The target is a GIY-YIG nuclease family protein from Streptomyces, possibly a single domain of it.

Target sequence: MDDPHYYTISIHLEKMRRAGIPIDQAAADSATKLTHWEAERREQAQREREQVPIVAQANWRTPKPHVGLAVGIVYYVLRQGHIKIGTTVKPLQRFADLMPDAVLAAEPGGEQLERQRHREFKEYRSPTARGEYFQPRPALIKHIRTLRDTLGVPTYPFRSMLSAEESAALVSDLLDPPDF

The starting design is a 72-residue minibinder: MMTREEKKKKAREAFNWYIALLDALENAPEDVDEILVEANGEKAFLTIEEAEELLQEAYETYKKYIKLLDED

The predicted pose of the binder on its target:
Amino acid sequence: MDDPHYYTISIHLEKMRRAGIPIDQAAADSATKLTHWEAERREQAQREREQVPIVAQANWRTPKPHVGLAVGIVYYVLRQGHIKIGTTVKPLQRFADLMPDAVLAAEPGGEQLERQRHREFKEYRSPTARGEYFQPRPALIKHIRTLRDTLGVPTYPFRSMLSAEESAALVSDLLDPPDF
Amino acid sequence: MMTREEKKKKAREAFNWYIALLDALENAPEDVDEILVEANGEKAFLTIEEAEELLQEAYETYKKYIKLLDED
């Protein structure tokens, strides 16, 4: 085999063998195609990296202490007329698992900020267990609007029992109620 | 001296990088060496270590401008 990617192709063939896939010409062709696709993605990524502005890289690249602090987001979601305030370092997985009616806002932070927000809005706590849910009262709604104005509307994907249109309508009713 | 709108823009730019880096790190396959991160109309192709360092930098920049907004 004269392919410059021979070693990588061999690794893919071994993975196929361990998965119970017969090693034949089709398996070899598949391993070769995958290997070349991966090489093309690396080359494309290299070209894109060469176009990154030097100033942006310099502004963001400094030595830092260990990143093991639980830095993530504090999130605000709508569930059955109440606002859950929680935290996660894995927002994509959390919103897939949580299945909220809508994601209202998010801000950078972890458990310390979550506790601060829970204290800040403790007067609005719902009588439900765990104390993670808050009534959508004026100060909390104002806080959420300020976050959205400052940081933008969150665009996190989430699983829901509601359609995207239904979720958007609930958010509009909550944050921009009609004037009578 | 920065206006309130300039401070908000800087806070949002830092936030956008923070979220993009956090999401890219969450999505990164176990054995990938580098990830592509895009925010604010810019692209960066980063090692995992570089992305983690920049995540912390974006967080610190975000906190800086949030603090300045609170002082207004």
């Amino acid at each position: 085999m004269d392919d410059p990617h021979y070693y990588t192709i061999s690794i893919h063939l071994e993975k196929m063998r361990r998965a119970g896939i017969p090693i034949d010409q089709a398996a070899a062709d598949s391993a070769t195609k995958l290997t070349h696709w991966e090489a093309e993605r690396r080359e494309q990524a290299q070209r894109e990296r060469e176009q990154v502005p030097i100033v942006a890289q310099a502004n963001w690249r400094t030595p830092k202490p260990h990143v093991g602090l639980a830095v993530g987001i504090v999130y605000y979601v709508l569930r059955q007329g109440h606002i859950k305030i929680g935290t996660t370092v894995k927002p994509l997985q959390r919103f897939a698992d949580l299945m909220p009616d809508a994601v209202l806002a998010a801000e950078p932070g972890g458990e310390q900020l979550e506790r601060q927000r829970h204290r800040e809005f403790k007067e609005y706590r719902s009588p439900t267990a765990r104390g993670e849910y808050f009534q959508p009262r004026p100060a909390l709604i104002k806080h959420i609007r300020t976050l959205r104005d400052t940081l933008g509307v969150p665009t996190y994907p989430f699983r829901s029992m509601l359609s995207a249109e239904e979720s958007a309508a609930l958010v509009s009713d909550l944050l921009d109620p009609p004037d009578f | 001296m920065m206006t309130r709108e300039e401070k908000k823009k800087k806070a949002r730019e830092a936030f956008n990088w923070y979220i993009a880096l956090l999401d890219a790190l969450e999505n990164a396959p176990e054995d990938v060496d580098e990830i592509l991160v895009e925010a604010n109309g810019e692209k960066a192709f980063l090692t995992i270590e570089e992305a983690e360092e920049l995540l912390q930098e974006a967080y610190e920049t975000y906190k800086k401008y949030i603090k300045l907004l609170d002082e207004d």

The binder's first helix lies across a site running from the target's Asp149, Thr150 and Leu151, past Pro108 and Gly72, to Lys90 through Gln93. Its second helix and its strands add further contacts. All structures and binding outcomes here are predictions from modelling, not measurements.

## Candidate 1: E52K

Glu52, in the binder's second helix, only grazes the target's Val67. What does reversing its charge with E52K do?

Predicted binding is essentially unchanged, so the starting design remains the current lead. The pose shifts and Lys52 brushes the target's His66, probably too lightly for charge to matter.

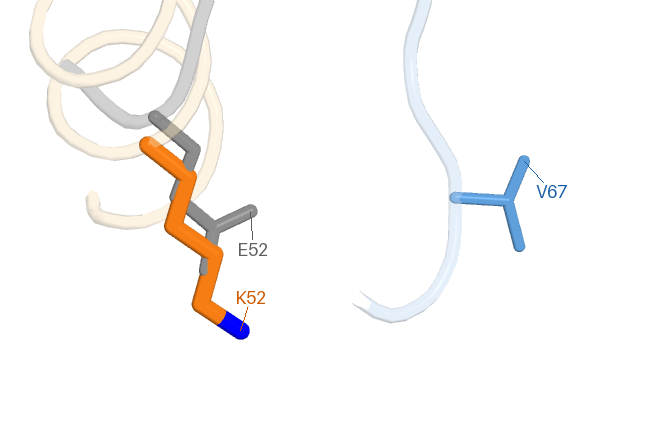
E52K near the target's Val67, with the old side chain gray, the new one orange and target residues blue. These views use one predicted model apiece and draw its polar contacts as dashes; the text counts only contacts that most of the models share.

## Candidate 2: A11I

Ala11, in the binder's first helix, just reaches the target's Leu151. How does the bulkier A11I fare?

It brings a predicted gain and becomes the current lead. In a shifted pose, Ile11 rests against the target's Thr150, and the binder's Arg12 adds a hydrogen bond to the Leu151 backbone. The branched, nonpolar side chain likely fills space that alanine leaves empty.

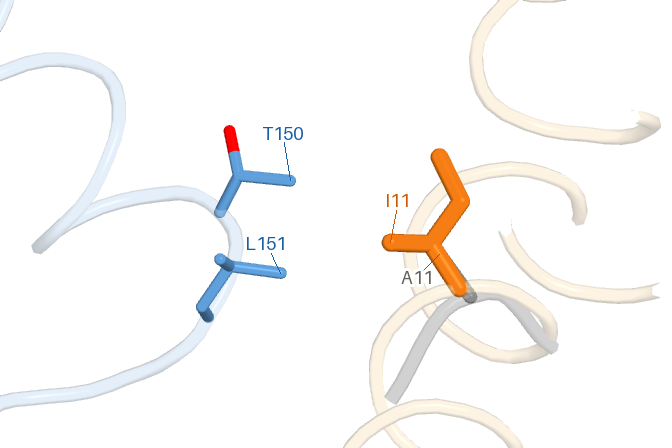
A11I beside the target's Thr150 and Leu151.

## Candidate 3: E26I

The binder's Glu26, in the first helix, lies against the target's Lys90, Pro91 and Leu92 and hydrogen-bonds to the backbone of Leu92 and Gln93. Does the nonpolar E26I suit this spot?

The result is a large predicted loss, and the mutation is dropped. The binder can no longer be placed reliably. Isoleucine's side chain cannot form hydrogen bonds, so an anchor is probably gone.

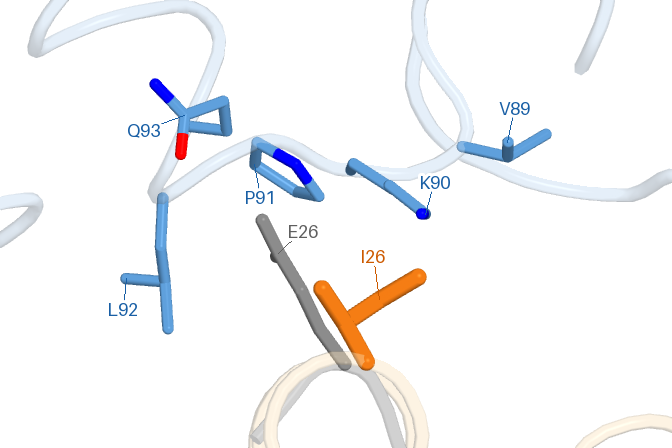
E26I laid onto the earlier pose, beside the target's Val89 through Gln93.

## Candidate 4: K8Q

The binder's Lys8, in the first helix, starts out in a salt bridge with the target's Asp149 but only skims it in the current lead. What follows when K8Q removes the charge?

A predicted loss follows, and Lys8 stays. The pose moves, and Gln8 makes no consistent contact. Even a loose attraction between lysine and aspartate may be useful.

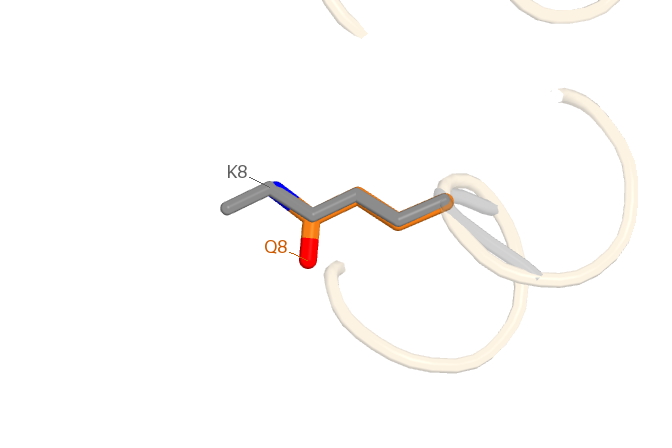
K8Q, with the old binder laid onto the new pose and no target residue close enough to draw.

## Candidate 5: R12E

Arg12, in the binder's first helix, hydrogen-bonds to the backbone of the target's Asp149, Thr150 and Leu151 and leans on Leu151. What happens with R12E?

The model predicts a large loss, so the current lead stands. No dependable pose emerges. Arginine can donate hydrogen bonds to the carbonyls exposed at the end of a helix, whereas glutamate cannot and may be repelled by Asp149.

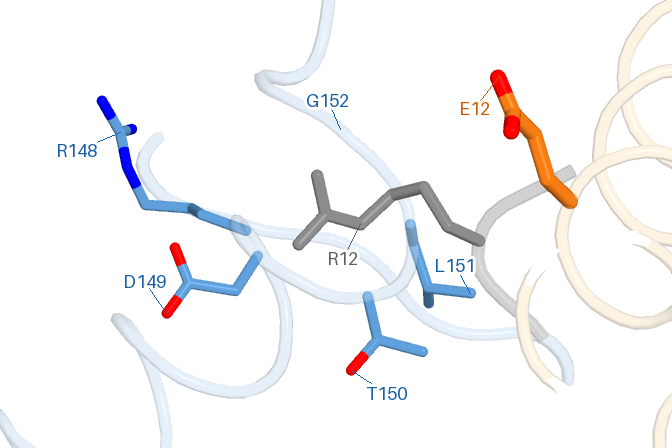
R12E beside the target's Arg148 through Gly152.

## Candidate 6: D23L

Asp23, in the binder's first helix, sits against the target's Leu92. How does D23L compare?

This candidate takes over as the current lead with a predicted gain, keeping A11I. The pose adjusts, Leu23 contacts the target's Pro91 and Leu92, and the binder's Asn27 also reaches Leu92. This nonpolar patch probably suits leucine better than a charged group that is costly to bury.

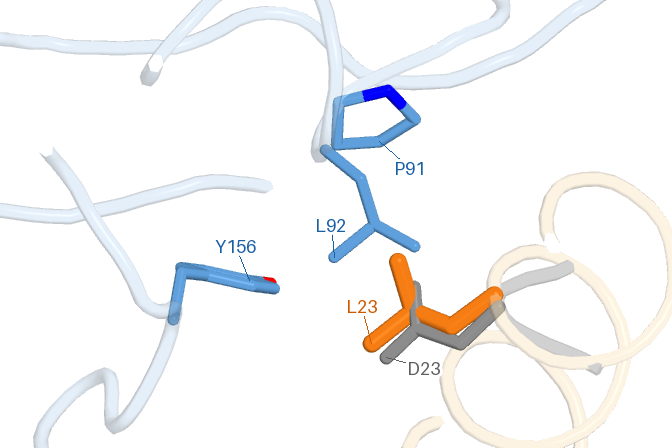
D23L near the target's Pro91, Leu92 and Tyr156, with the old binder laid onto the new pose.

## Candidate 7: E26Q

The binder's Glu26 still touches the target's Lys90 through Leu92 and bonds to the backbone of Leu92 and Gln93. What does E26Q, similar in shape but neutral, do?

It is set aside after a large predicted loss. In the shifted pose, Gln26 keeps Lys90 and the Leu92 bond but loses Pro91 and the Gln93 bond, while the binder's Asn27 leaves Leu92. These backbone groups begin a target helix, where a negative carboxylate is likely a better partner than an amide.

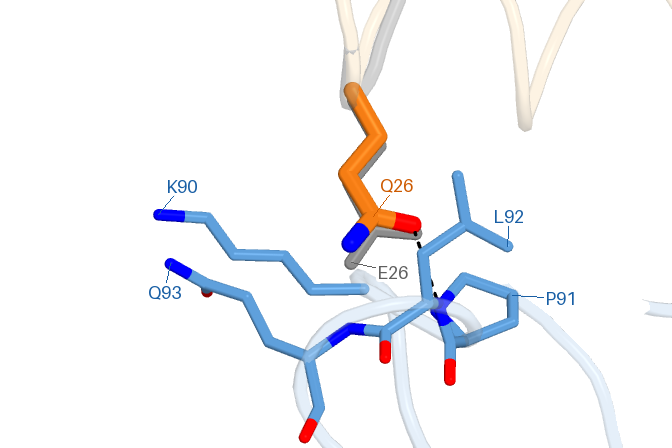
E26Q near the target's Lys90 through Gln93, with the old binder laid onto the new pose.

## Candidate 8: I11M

The binder's Ile11 rests on the target's Thr150. What comes of the longer, more flexible I11M?

Predicted binding suffers a large loss, and isoleucine is kept. Met11 reaches both Thr150 and Leu151, but the pose shifts: the binder's Tyr62 loses Leu151, while its Leu23 picks up the target's Tyr156. Methionine may displace Tyr62, though the contacts do not fully explain so large an effect.

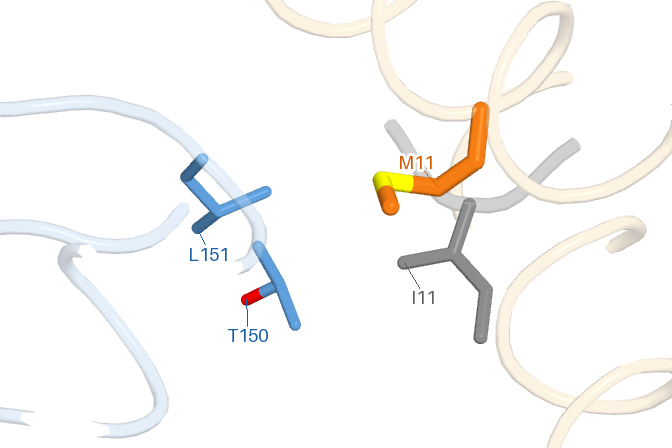
I11M beside the target's Thr150 and Leu151.

## Candidate 9: R12E

With Leu23 now in place, the binder's Arg12 still bonds to the target backbone from Asp149 to Leu151. How does R12E fare in this setting?

Again there is a large predicted loss, and Arg12 stays. The binder adopts a shifted pose in which Glu12 merely grazes the target's Thr150. The missing backbone bonds and reversed charge remain the likely causes.

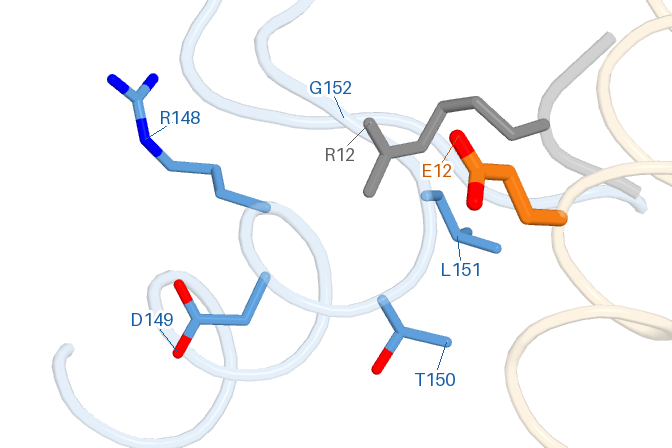
R12E in the Leu23 design, beside the target's Arg148 through Gly152.

## Candidate 10: E26R

The binder's Glu26 meets the target from Lys90 to Gln93. What if E26R puts a long, positive side chain there?

A large predicted loss leaves the current lead in place. Arg26 instead touches the target's Val89 and bonds to its backbone. As the pose shifts, the binder's Leu22 gains the target's Val71, but Tyr59 loses it and Asn27 loses Leu92. Like isoleucine and glutamine, arginine lacks the carboxylate that seems to hold this helix end.

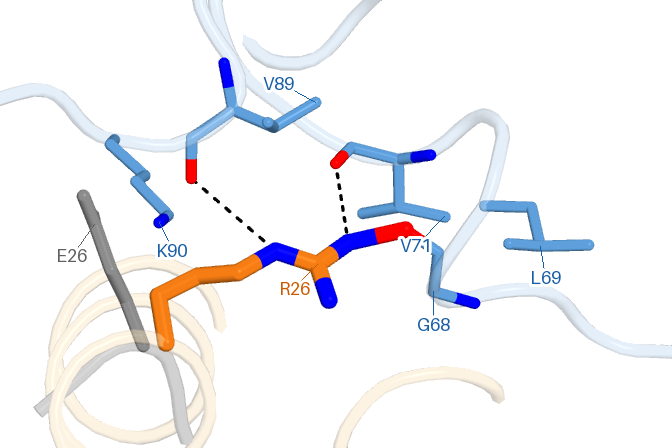
E26R near the target's Val71, Val89 and Lys90, with the old binder laid onto the new pose.

## Candidate 11: Y59L

Tyr59, in the binder's second helix, lies against the target's Val71 and Pro108. What is the effect of Y59L?

The prediction hardly moves, and tyrosine is retained. In a shifted pose, Leu59 keeps Val71 but gives up Pro108. Other aromatic residues of the binder may cover that proline well enough.

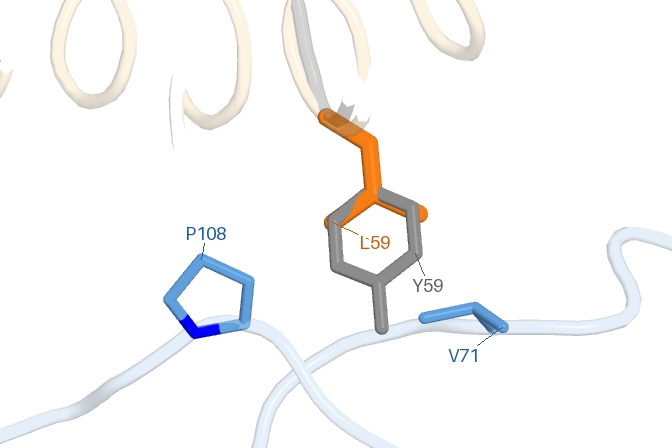
Y59L near the target's Val71 and Pro108, with the old binder laid onto the new pose.

## Candidate 12: E53Q

Glu53, in the binder's second helix, has no lasting contact with the target. Does E53Q make a difference?

Neither gain nor loss is predicted, so the mutation is not kept. Gln53 also stays clear, which probably explains the result, although the pose shifts and the binder's Leu23 meets the target's Tyr156.

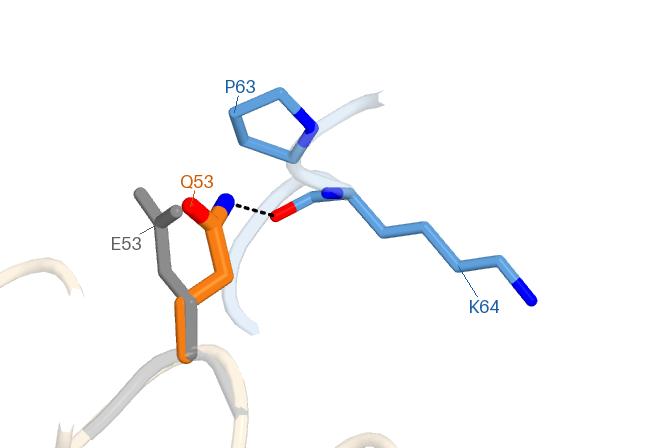
E53Q near the target's Pro63 and Lys64, with the old binder laid onto the new pose.

## Candidate 13: E52P

In the current lead, the binder's Glu52 touches the target's Leu69. What does a proline do here, through E52P?

Predicted binding holds level, and Glu52 stays. The pose changes and Pro52 has no regular target partner. Proline often disturbs helices, but as with lysine earlier, this position seems to contribute little.

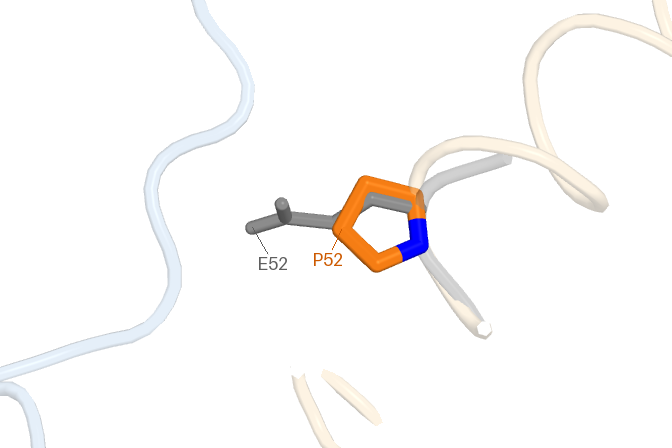
E52P, with the old binder laid onto the new pose and no target residue close enough to draw.

## Candidate 14: A24E

Ala24, in the binder's first helix, makes no sustained contact with the target. How does adding a charge with A24E turn out?

A predicted gain makes this the current lead. Glu24 lies against the target's Arg41 and forms a salt bridge with it. In the shifted pose, the binder's Asn27 touches the target's Glu38 and bonds to its backbone, while its own backbone bonds to Arg42. The charge pair likely draws the binder toward this target helix.

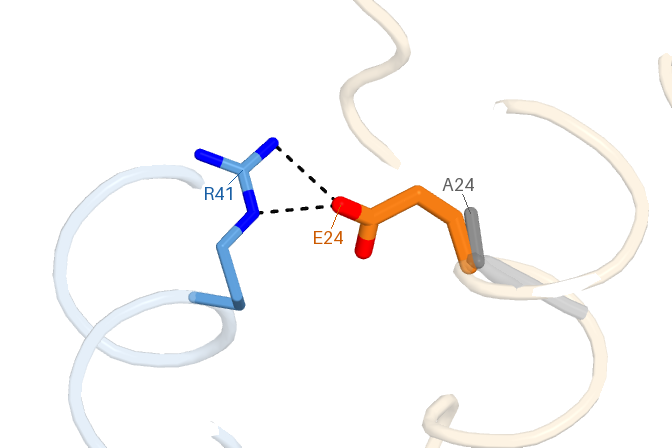
A24E beside the target's Arg41, with the old binder laid onto the new pose.

## Candidate 15: T47S

Thr47, in the binder's second strand, has no stable target contact. What does trimming it with T47S do?

The predicted outcome is a tie, and threonine stays. Ser47 is also out of contact, so the missing methyl group probably matters little.

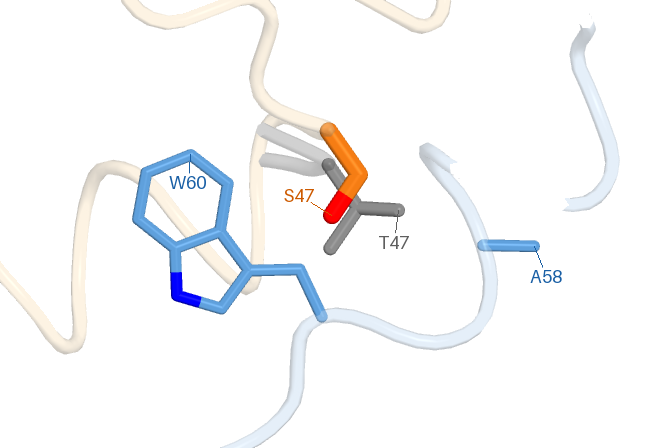
T47S near the target's Ala58 and Trp60.

## What the target wants

The best design is candidate 14, which carries A11I, D23L and A24E and shows a large predicted gain over the start, with a confidently modelled interface.

Final sequence: MMTREEKKKKIREAFNWYIALLLELENAPEDVDEILVEANGEKAFLTIEEAEELLQEAYETYKKYIKLLDED

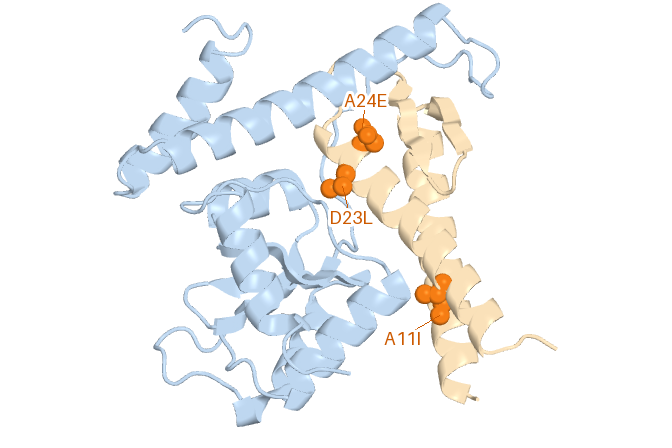
The final complex, with the target pale blue, the binder pale orange and the mutated side chains as orange spheres.

The predictions favor a first helix anchored at both ends. Near the target's Asp149 through Leu151, they favor lysine at binder position 8, isoleucine at 11 and arginine at 12, although the final model shows Arg12 in close contact without its earlier hydrogen bonds. At the other end, they favor nonpolar leucine at 23 against the target's Pro91 and Leu92, glutamate at 24 facing Arg41, and glutamate at 26 bonding to the backbone of Leu92 and Gln93.

In between, the binder's Phe15, Tyr18, Ile19, Leu22 and Tyr62 cover a mostly nonpolar surface, while Asn27 and the strands meet the target's helix from Trp37 to Arg49. None of these binder contacts is tested by mutation. Positions 47, 52, 53 and 59 tolerate the changes tried.

The predictions argue against replacing Glu26, even with glutamine, and against an acid at 12, methionine at 11 or neutral glutamine at 8.